The target is a bacterial transcriptional regulator of the Fis family, possibly a single domain of it, and the binder is an antibody Fv.

Target sequence: MEGKKMKKNKHTGSNFHDFLKEEGMIEEVQAMATKKILIMELLEAMEEMQINKSQMAKEMHTSRSVVNNLLDDKNATLKLITLQKAANILGRKLVIKLT

Starting binder: VH: QVQLQQSDAELVKPGASVKISCKASGYDFADDFMHWAKQKPEQGLEWIGYIYPSLDATKYNEKFKGKATLTADKSSSTAYMQLNSLTSEDSAVYFCKRFGFKHWGQGTTLTVSS VL: DIQMTQSPASLSVSVGETVTITCRASENIYNFLAWYQQKQGKSPQLLVYAASKLGDGVPSRFSGSGSGTQYSLKINSLQSEDFGSYYCQHYYSYPRTFGGGTRLEIK

This is the structural model for those sequences.
Amino acid sequence: MEGKKMKKNKHTGSNFHDFLKEEGMIEEVQAMATKKILIMELLEAMEEMQINKSQMAKEMHTSRSVVNNLLDDKNATLKLITLQKAANILGRKLVIKLT
Amino acid sequence: QVQLQQSDAELVKPGASVKISCKASGYDFADDFMHWAKQKPEQGLEWIGYIYPSLDATKYNEKFKGKATLTADKSSSTAYMQLNSLTSEDSAVYFCKRFGFKHWGQGTTLTVSS
Amino acid sequence: DIQMTQSPASLSVSVGETVTITCRASENIYNFLAWYQQKQGKSPQLLVYAASKLGDGVPSRFSGSGSGTQYSLKINSLQSEDFGSYYCQHYYSYPRTFGGGTRLEIK
């Protein structure tokens, strides 16, 4: 980090600890941003099919709480099997790429 | 009972901005889509975009990017559409519409004249 | 953008007649199509969604049909309250687009 941050003044020691802490927060922020894109895709598909969250839970054979957690942009975690079930109900093909 | 109450008709000058409101009741406003549409008598209906308030997510028809800005106030259950740099082509009736197809606001007539 | 071409632009018909209004999509919209009725000075009201499913409380004299790029709204035994404007809208992709409308007038 120090070599990448060319502003070295009163920040050297404190910046290293803050950098390590911020790297962990960055990964979680990135995951939440990615999940938000997925959530909007799911919500748009639900709107197209006229399926609300209660109906989604029924079709997935799960609770409303599981659907709420799937669609929660404040929780970066996501079970792939739950996402796959949702995609199947909505008639969507789940394709994941690393670019 | 779902209701969408839009703000009153506006008469404005070219170059100005206007902010049209849509107050929602009878459902979970924050966790639902709110769409906006424009209708001119001779040109029919155009979809402007949507907002999903709890996610602060918006999507716009490319034709209205830069023209329209969609916002929401979750505490008052009110969606807003701001239209900028108004011209006579912006004179229309504007509707808000909830998730699904059934619930529309009553429309807000905007007249832009010099 | 998917363009919706609606025809006819207007019709003059009598009560009791059967009316068909058509919409053509510029590409396949896979039955993600809605029909709306609009009375002058009022907001649009849903008639049909998913190409053929009637909205709640919509009279059975209305029916939707079609697939792919060709869709129709049929009104059997027209009633006096059916005069007004009609619009199709696809919701297959963004942006949503509407047909140009059909004004249904009493003869």

Residues prefixed H: or L: belong to the binder's heavy or light chain, and unprefixed residues belong to the target. Numbering runs sequentially along each chain rather than following an antibody scheme.

The site is mostly helical. Ile39, Met40, Leu43 and Met49 offer nonpolar surface, Glu44, Glu47 and Glu48 form an acidic patch, and Lys36, Gln50, Lys53 and Asp73 complete it. At the start, H:Phe33, H:Tyr50 and H:Tyr52 gather around Met40, while H:Lys59 pairs with Glu44 and L:Arg96 with Glu47.

Every structure and outcome here comes from computation, with nothing measured at the bench. Each round makes its substitutions in the parent sequence, the best design up to that point, and is judged against it.

Round 1 changes H:aspartate 56 to arginine and L:tyrosine 91 to arginine. The modelled interface deteriorates sharply. In the parent, H:Asp56 grazes Lys36 and L:Tyr91 rests against Glu48, but the variant cannot be placed reliably on the target. An arginine near a lysine may be repelled, and the lost ring may matter, though the two effects cannot be separated.

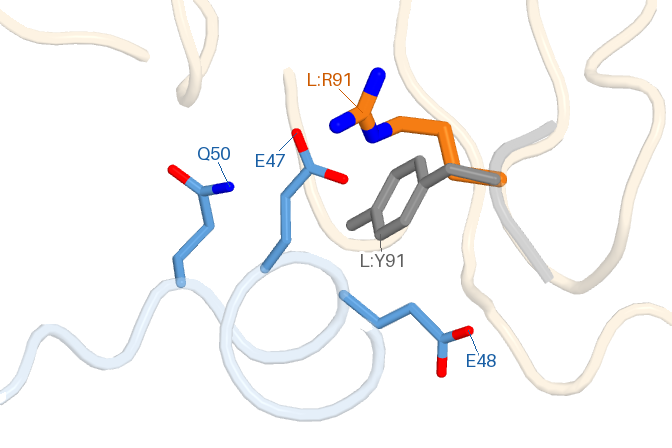
L:tyrosine 91 to arginine, overlaid on the parent's pose near Glu47, Glu48 and Gln50, with the old side chain gray, the new one orange and target residues blue. Here and below, any dashes link polar atoms that lie close in one sampled model; the text counts only contacts that most of the models share.

Round 2 takes L:tyrosine 92 to asparagine, and the modelled interface deteriorates severely, leaving no trustworthy binding arrangement. The tyrosine only brushes Glu48, so its contacts do not explain this. Its ring might instead help shape the third light-chain loop, CDR-L3.

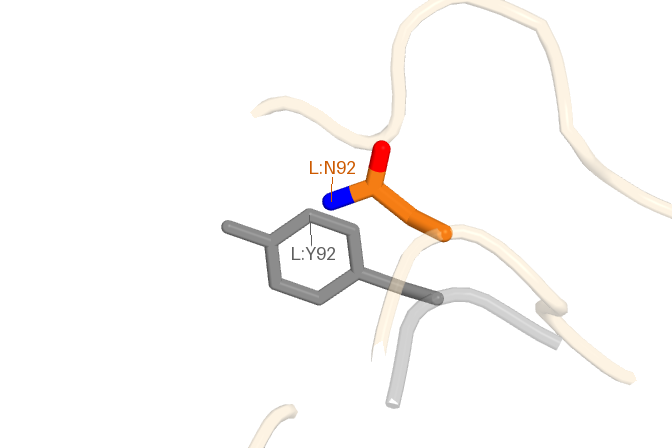
L:tyrosine 92 to asparagine, with no target residue close enough to draw.

Round 3 combines H:tyrosine 50 to leucine, H:tyrosine 52 to arginine and L:tyrosine 94 to tryptophan. Here the modelled interface deteriorates greatly, and the binder's position becomes uncertain. In the parent, H:Tyr50 lies against Met40 and hydrogen-bonds to Glu44, H:Tyr52 covers Met40 and Leu43, and L:Tyr94 packs beside Glu44 while hydrogen-bonding to Glu47. The substitutions remove hydroxyls that suit carboxylates and put a charge by nonpolar surface, any of which could be costly.

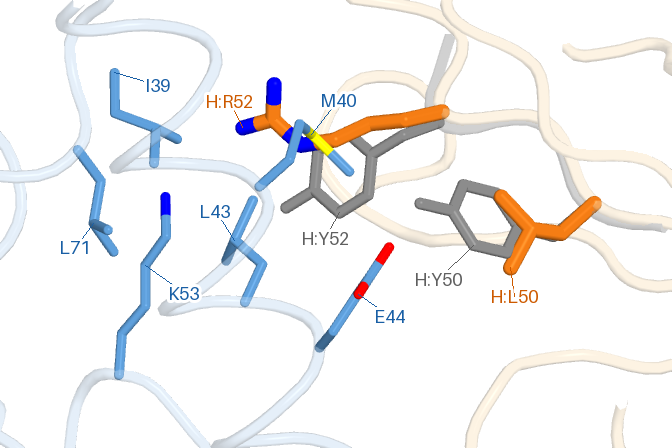
H:tyrosine 52 to arginine and H:tyrosine 50 to leucine, overlaid on the parent's pose near Ile39, Met40, Leu43 and Glu44.

In round 4, changing H:alanine 30 to threonine improves the modelled interface, and the variant becomes the parent sequence. Neither residue touches the target consistently, so any benefit is presumably indirect, perhaps through the shape of CDR-H1.

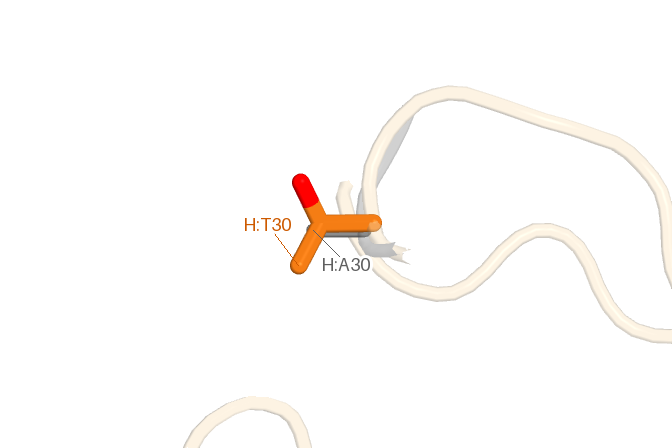
H:alanine 30 to threonine, with no target residue within drawing range.

Round 5 converts L:phenylalanine 32 to leucine. The modelled interface deteriorates. The ring spans Glu48 and Met49, whereas leucine reaches only Glu48, so its shorter reach is a plausible cause.

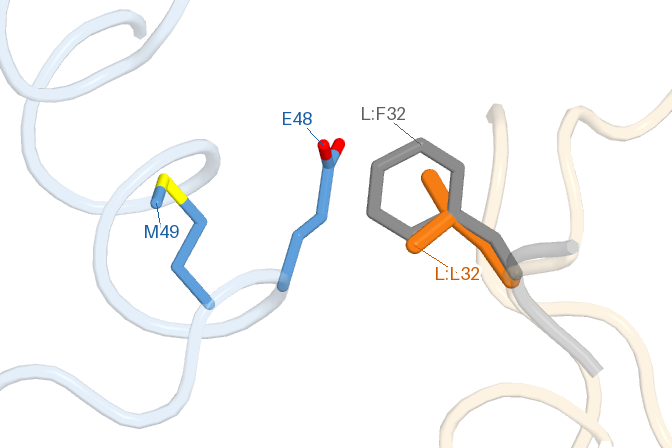
L:phenylalanine 32 to leucine beside Glu48 and Met49.

With H:phenylalanine 33 to histidine, H:tyrosine 52 to arginine and H:leucine 55 to threonine in round 6, the modelled interface deteriorates steeply. The parent's H:Phe33 lies across Met40, Leu43, Glu44 and Glu47, with H:Tyr52 also on Met40 and Leu43. H:Leu55 contacts Met40 and Asp73 and makes a backbone hydrogen bond with Lys36. The variant has no dependable placement, perhaps because every replacement brings more polarity to a hydrophobic patch.

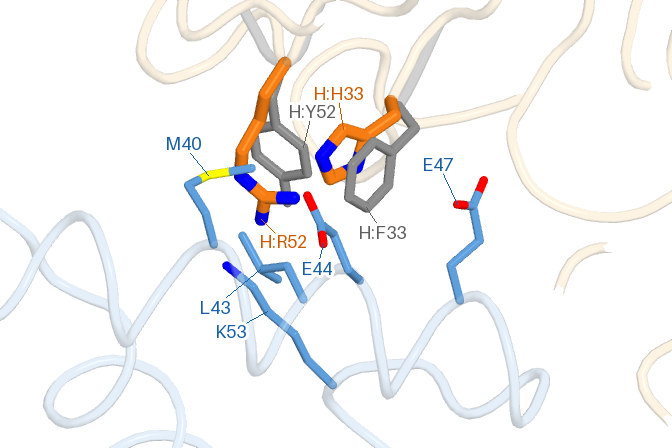
H:phenylalanine 33 to histidine and H:tyrosine 52 to arginine, overlaid on the parent's pose near Met40, Leu43, Glu44 and Glu47.

Round 7 brings together H:serine 54 to glycine, H:glycine 100 to aspartate and L:phenylalanine 32 to arginine. The modelled interface improves, and all three enter the parent sequence. H:54 makes no lasting target contact before or after, and H:100 loses its faint touch on Glu47 and Gln50. L:Arg32 only skims Glu48 and Met49, where the ring used to pack. Its positive charge may suit the acidic patch in a way leucine cannot, but no single substitution can be credited.

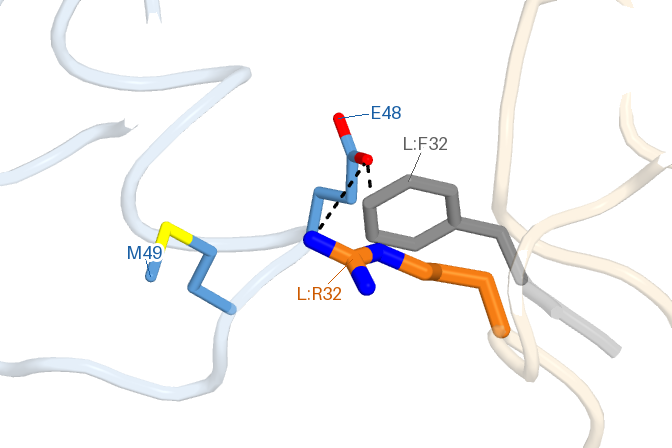
L:phenylalanine 32 to arginine beside Glu48 and Met49.

Round 8 changes H:phenylalanine 33 to leucine, H:lysine 102 to tryptophan and L:tyrosine 91 to phenylalanine, and the modelled interface deteriorates markedly. H:33 goes from packing against Leu43 and Glu47 to grazing Glu47, while H:102 stays clear of the target. L:Phe91 actually sits more firmly against Glu48 than the tyrosine does. H:Tyr52 also gains a hydrogen bond to the Leu71 backbone, and H:Leu55 reaches Ile39. New contacts evidently do not guarantee a better prediction.

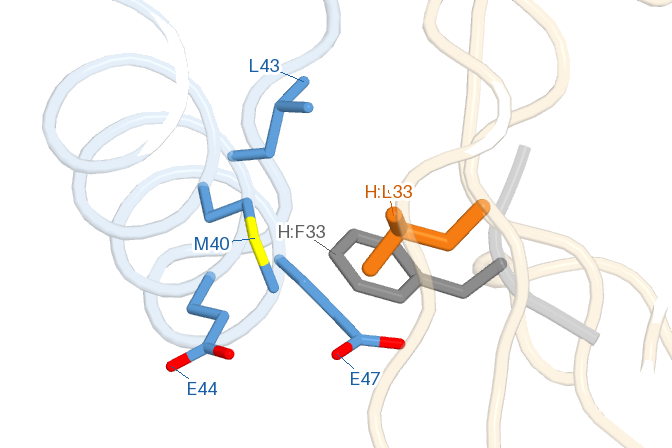
H:phenylalanine 33 to leucine among Met40, Leu43, Glu44 and Glu47.

When round 9 switches H:alanine 57 to proline, the modelled interface deteriorates. Both residues rest on Met40, so no lost contact accounts for it. Proline adds bulk and restricts the backbone, which may fit poorly in this part of CDR-H2.

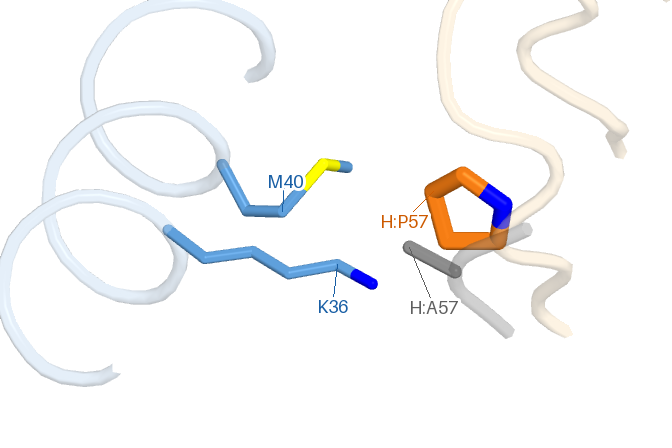
H:alanine 57 to proline near Lys36 and Met40.

Round 10 makes the substitutions H:lysine 59 to leucine, L:arginine 32 to methionine and L:tyrosine 92 to methionine. The modelled interface deteriorates drastically, with no reliable docking arrangement. Leucine cannot reproduce the salt bridge from H:Lys59 to Glu44, and methionine removes the charge that L:Arg32 holds near Glu48. L:Tyr92 has no regular target contact here, but replacing it is already costly in round 2, so charge loss need not be the explanation.

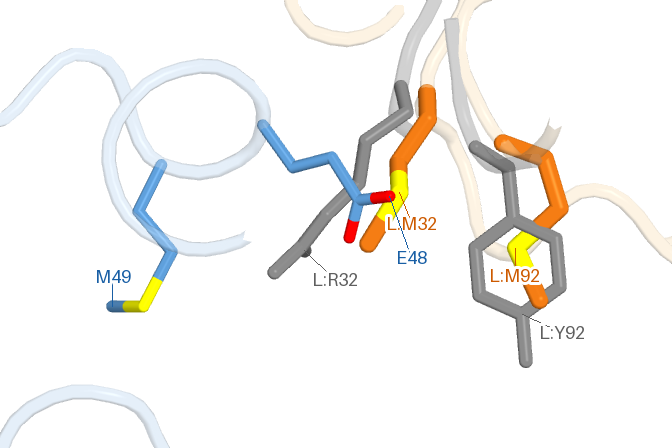
L:arginine 32 to methionine and L:tyrosine 92 to methionine, shown with Glu48 and Met49.

Round 11 turns H:phenylalanine 101 to glutamate. The modelled interface is essentially unchanged, and the parent sequence stays. Packing against Gln50 gives way to a hydrogen bond with it, apparently an even trade with a residue that can accept either kind of partner.

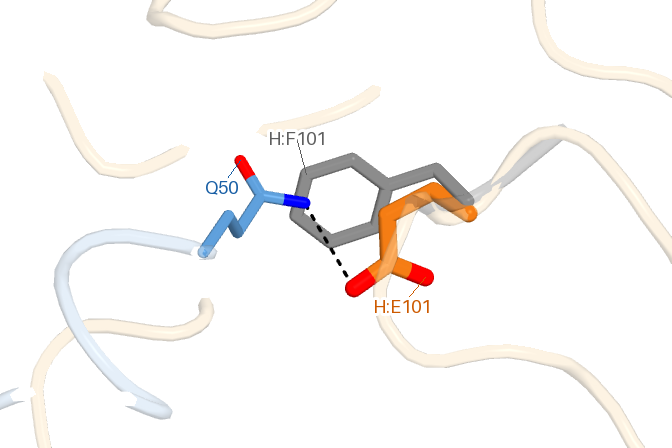
H:phenylalanine 101 to glutamate beside Gln50, with the parent overlaid on the variant's pose.

In round 12, H:phenylalanine 33 to leucine alone leaves the modelled interface about the same, and it is not adopted. Leucine keeps the contact with Glu47 and gives up Leu43, while H:Leu55 picks up Ile39, possibly compensating. This substitution by itself therefore does not account for round 8.

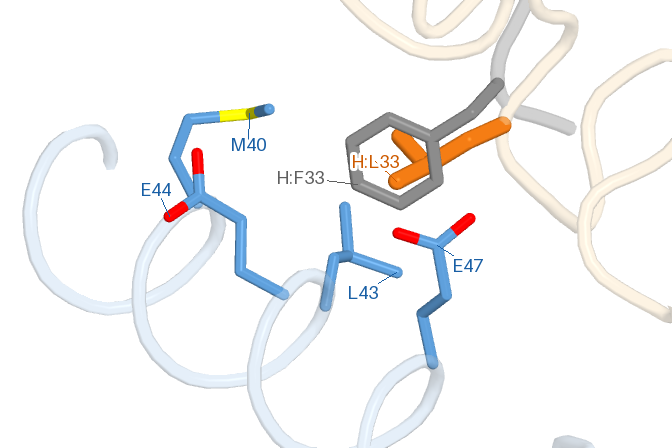
H:phenylalanine 33 to leucine, shown with Met40, Leu43, Glu44 and Glu47.

Round 13 changes H:alanine 57 to isoleucine, and the modelled interface deteriorates. Isoleucine contacts Met40 just as alanine does, with no new partner for its extra carbons. Together with the proline result, this suggests limited room at the position.

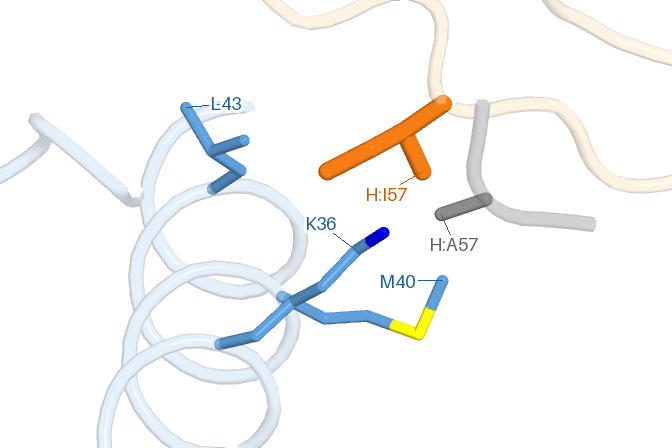
H:alanine 57 to isoleucine near Lys36, Met40 and Leu43.

Round 14 pairs H:lysine 59 to asparagine with L:arginine 96 to leucine. The modelled interface deteriorates heavily, and the complex can no longer be predicted with confidence. The original residues form salt bridges with Glu44 and Glu47 respectively, which neither neutral replacement can do. Those charge pairs probably help position the binder, though their separate contributions are unknown.

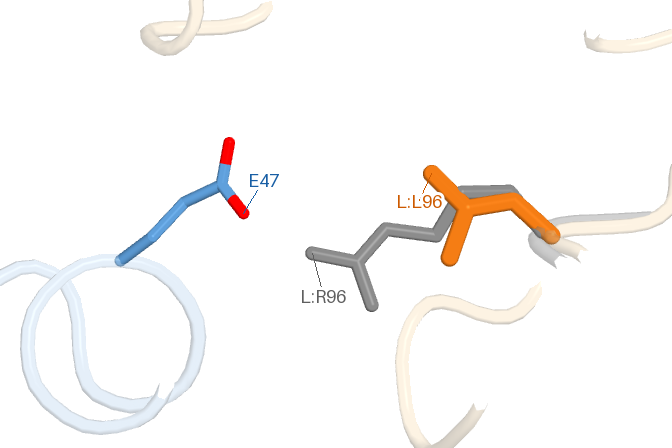
L:arginine 96 to leucine, overlaid on the parent's pose beside Glu47.

Round 15 introduces H:alanine 57 to valine, H:lysine 59 to arginine and H:phenylalanine 99 to histidine. The modelled interface deteriorates. Valine adds Leu43 to the Met40 contact, and arginine preserves the Glu44 salt bridge. Where H:Phe99 just brushes Gln50, histidine packs against Glu47 and Gln50, hydrogen-bonding to the backbone of the former and also to the latter. H:Asp32 gains contact with Asn52 as well. These gains do not explain the decline; extra bulk at H:57 would fit the earlier rounds, but is not isolated here.

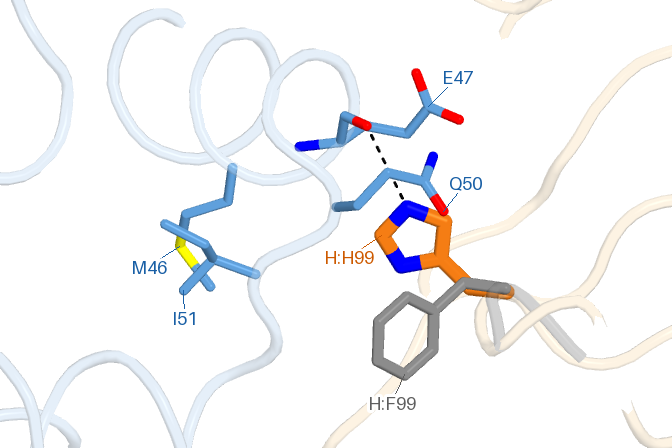
H:phenylalanine 99 to histidine near Met46, Glu47, Gln50 and Ile51, with the parent overlaid on the variant's pose.

Round 16 joins H:aspartate 31 to serine with H:phenylalanine 101 to glutamate. The modelled interface improves, and both pass into the parent sequence. H:31 goes from packing against Lys53 to a glancing touch, and H:101 lets go of Gln50, which the framework residue L:Tyr49 now contacts. L:Tyr94 loses its hydrogen bond to Glu47, and H:Asp32 comes close to that similarly charged residue, so the contacts offer little explanation. Since the glutamate alone makes no real difference in round 11, the serine seems responsible, by itself or in combination with it.

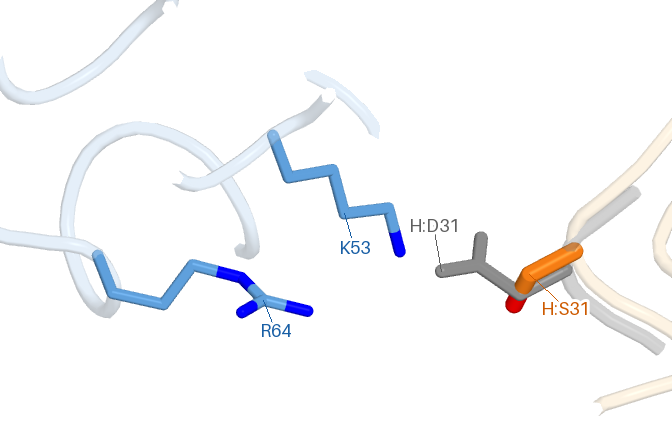
H:aspartate 31 to serine, shown with Lys53 and Arg64.

Round 17 takes L:tyrosine 91 to phenylalanine, and the modelled interface deteriorates sharply. Both rings lie against Glu48, and only the hydroxyl differs. It has no evident hydrogen bond to the target, so it may support the binder's own structure or suit the polar surroundings. Its loss could also underlie round 8.

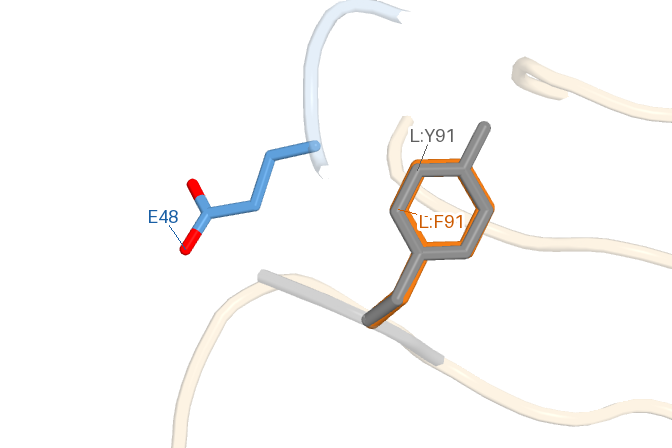
L:tyrosine 91 to phenylalanine beside Glu48.

The best design overall comes from round 16 and carries H:Thr30, H:Ser31, H:Gly54, H:Asp100, H:Glu101 and L:Arg32. Its modelled interface is confidently predicted and greatly improved over the start, and L:Arg32 now forms a salt bridge with Glu48.

Final binder: VH: QVQLQQSDAELVKPGASVKISCKASGYDFTSDFMHWAKQKPEQGLEWIGYIYPGLDATKYNEKFKGKATLTADKSSSTAYMQLNSLTSEDSAVYFCKRFDEKHWGQGTTLTVSS VL: DIQMTQSPASLSVSVGETVTITCRASENIYNRLAWYQQKQGKSPQLLVYAASKLGDGVPSRFSGSGSGTQYSLKINSLQSEDFGSYYCQHYYSYPRTFGGGTRLEIK

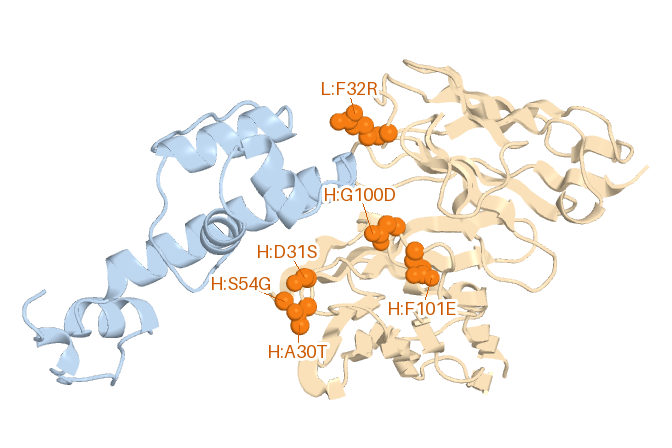
The final complex, with the target pale blue, the binder pale orange and side chains that differ from the start as orange spheres.

The predictions favor a binder that covers Met40 and Leu43 with nonpolar surface and meets the neighboring glutamates with positive charges and hydrogen-bond donors. H:Phe33, H:Tyr50, H:Tyr52 and H:Leu55 supply the cover, with leucine tolerated at H:33 and a small alanine preferred at H:57. H:Lys59, L:Arg96 and L:Arg32 pair with Glu44, Glu47 and Glu48 respectively, supported by hydrogen bonds from H:Tyr50 to Glu44 and H:His35 to Glu47. H:Phe99 packs against Glu47 and Gln50, and L:Tyr94 against Glu44. The evidence for many of these positions comes from combined substitutions or contacts alone, whereas single substitutions support tyrosine at both L:91 and L:92. The edge is more permissive, accepting glutamate at H:101 and serine at H:31. The predictions argue against enlarging H:57, replacing either of those light-chain tyrosines, neutralizing the partners of Glu44 and Glu47, or making the cover over Met40 and Leu43 broadly polar.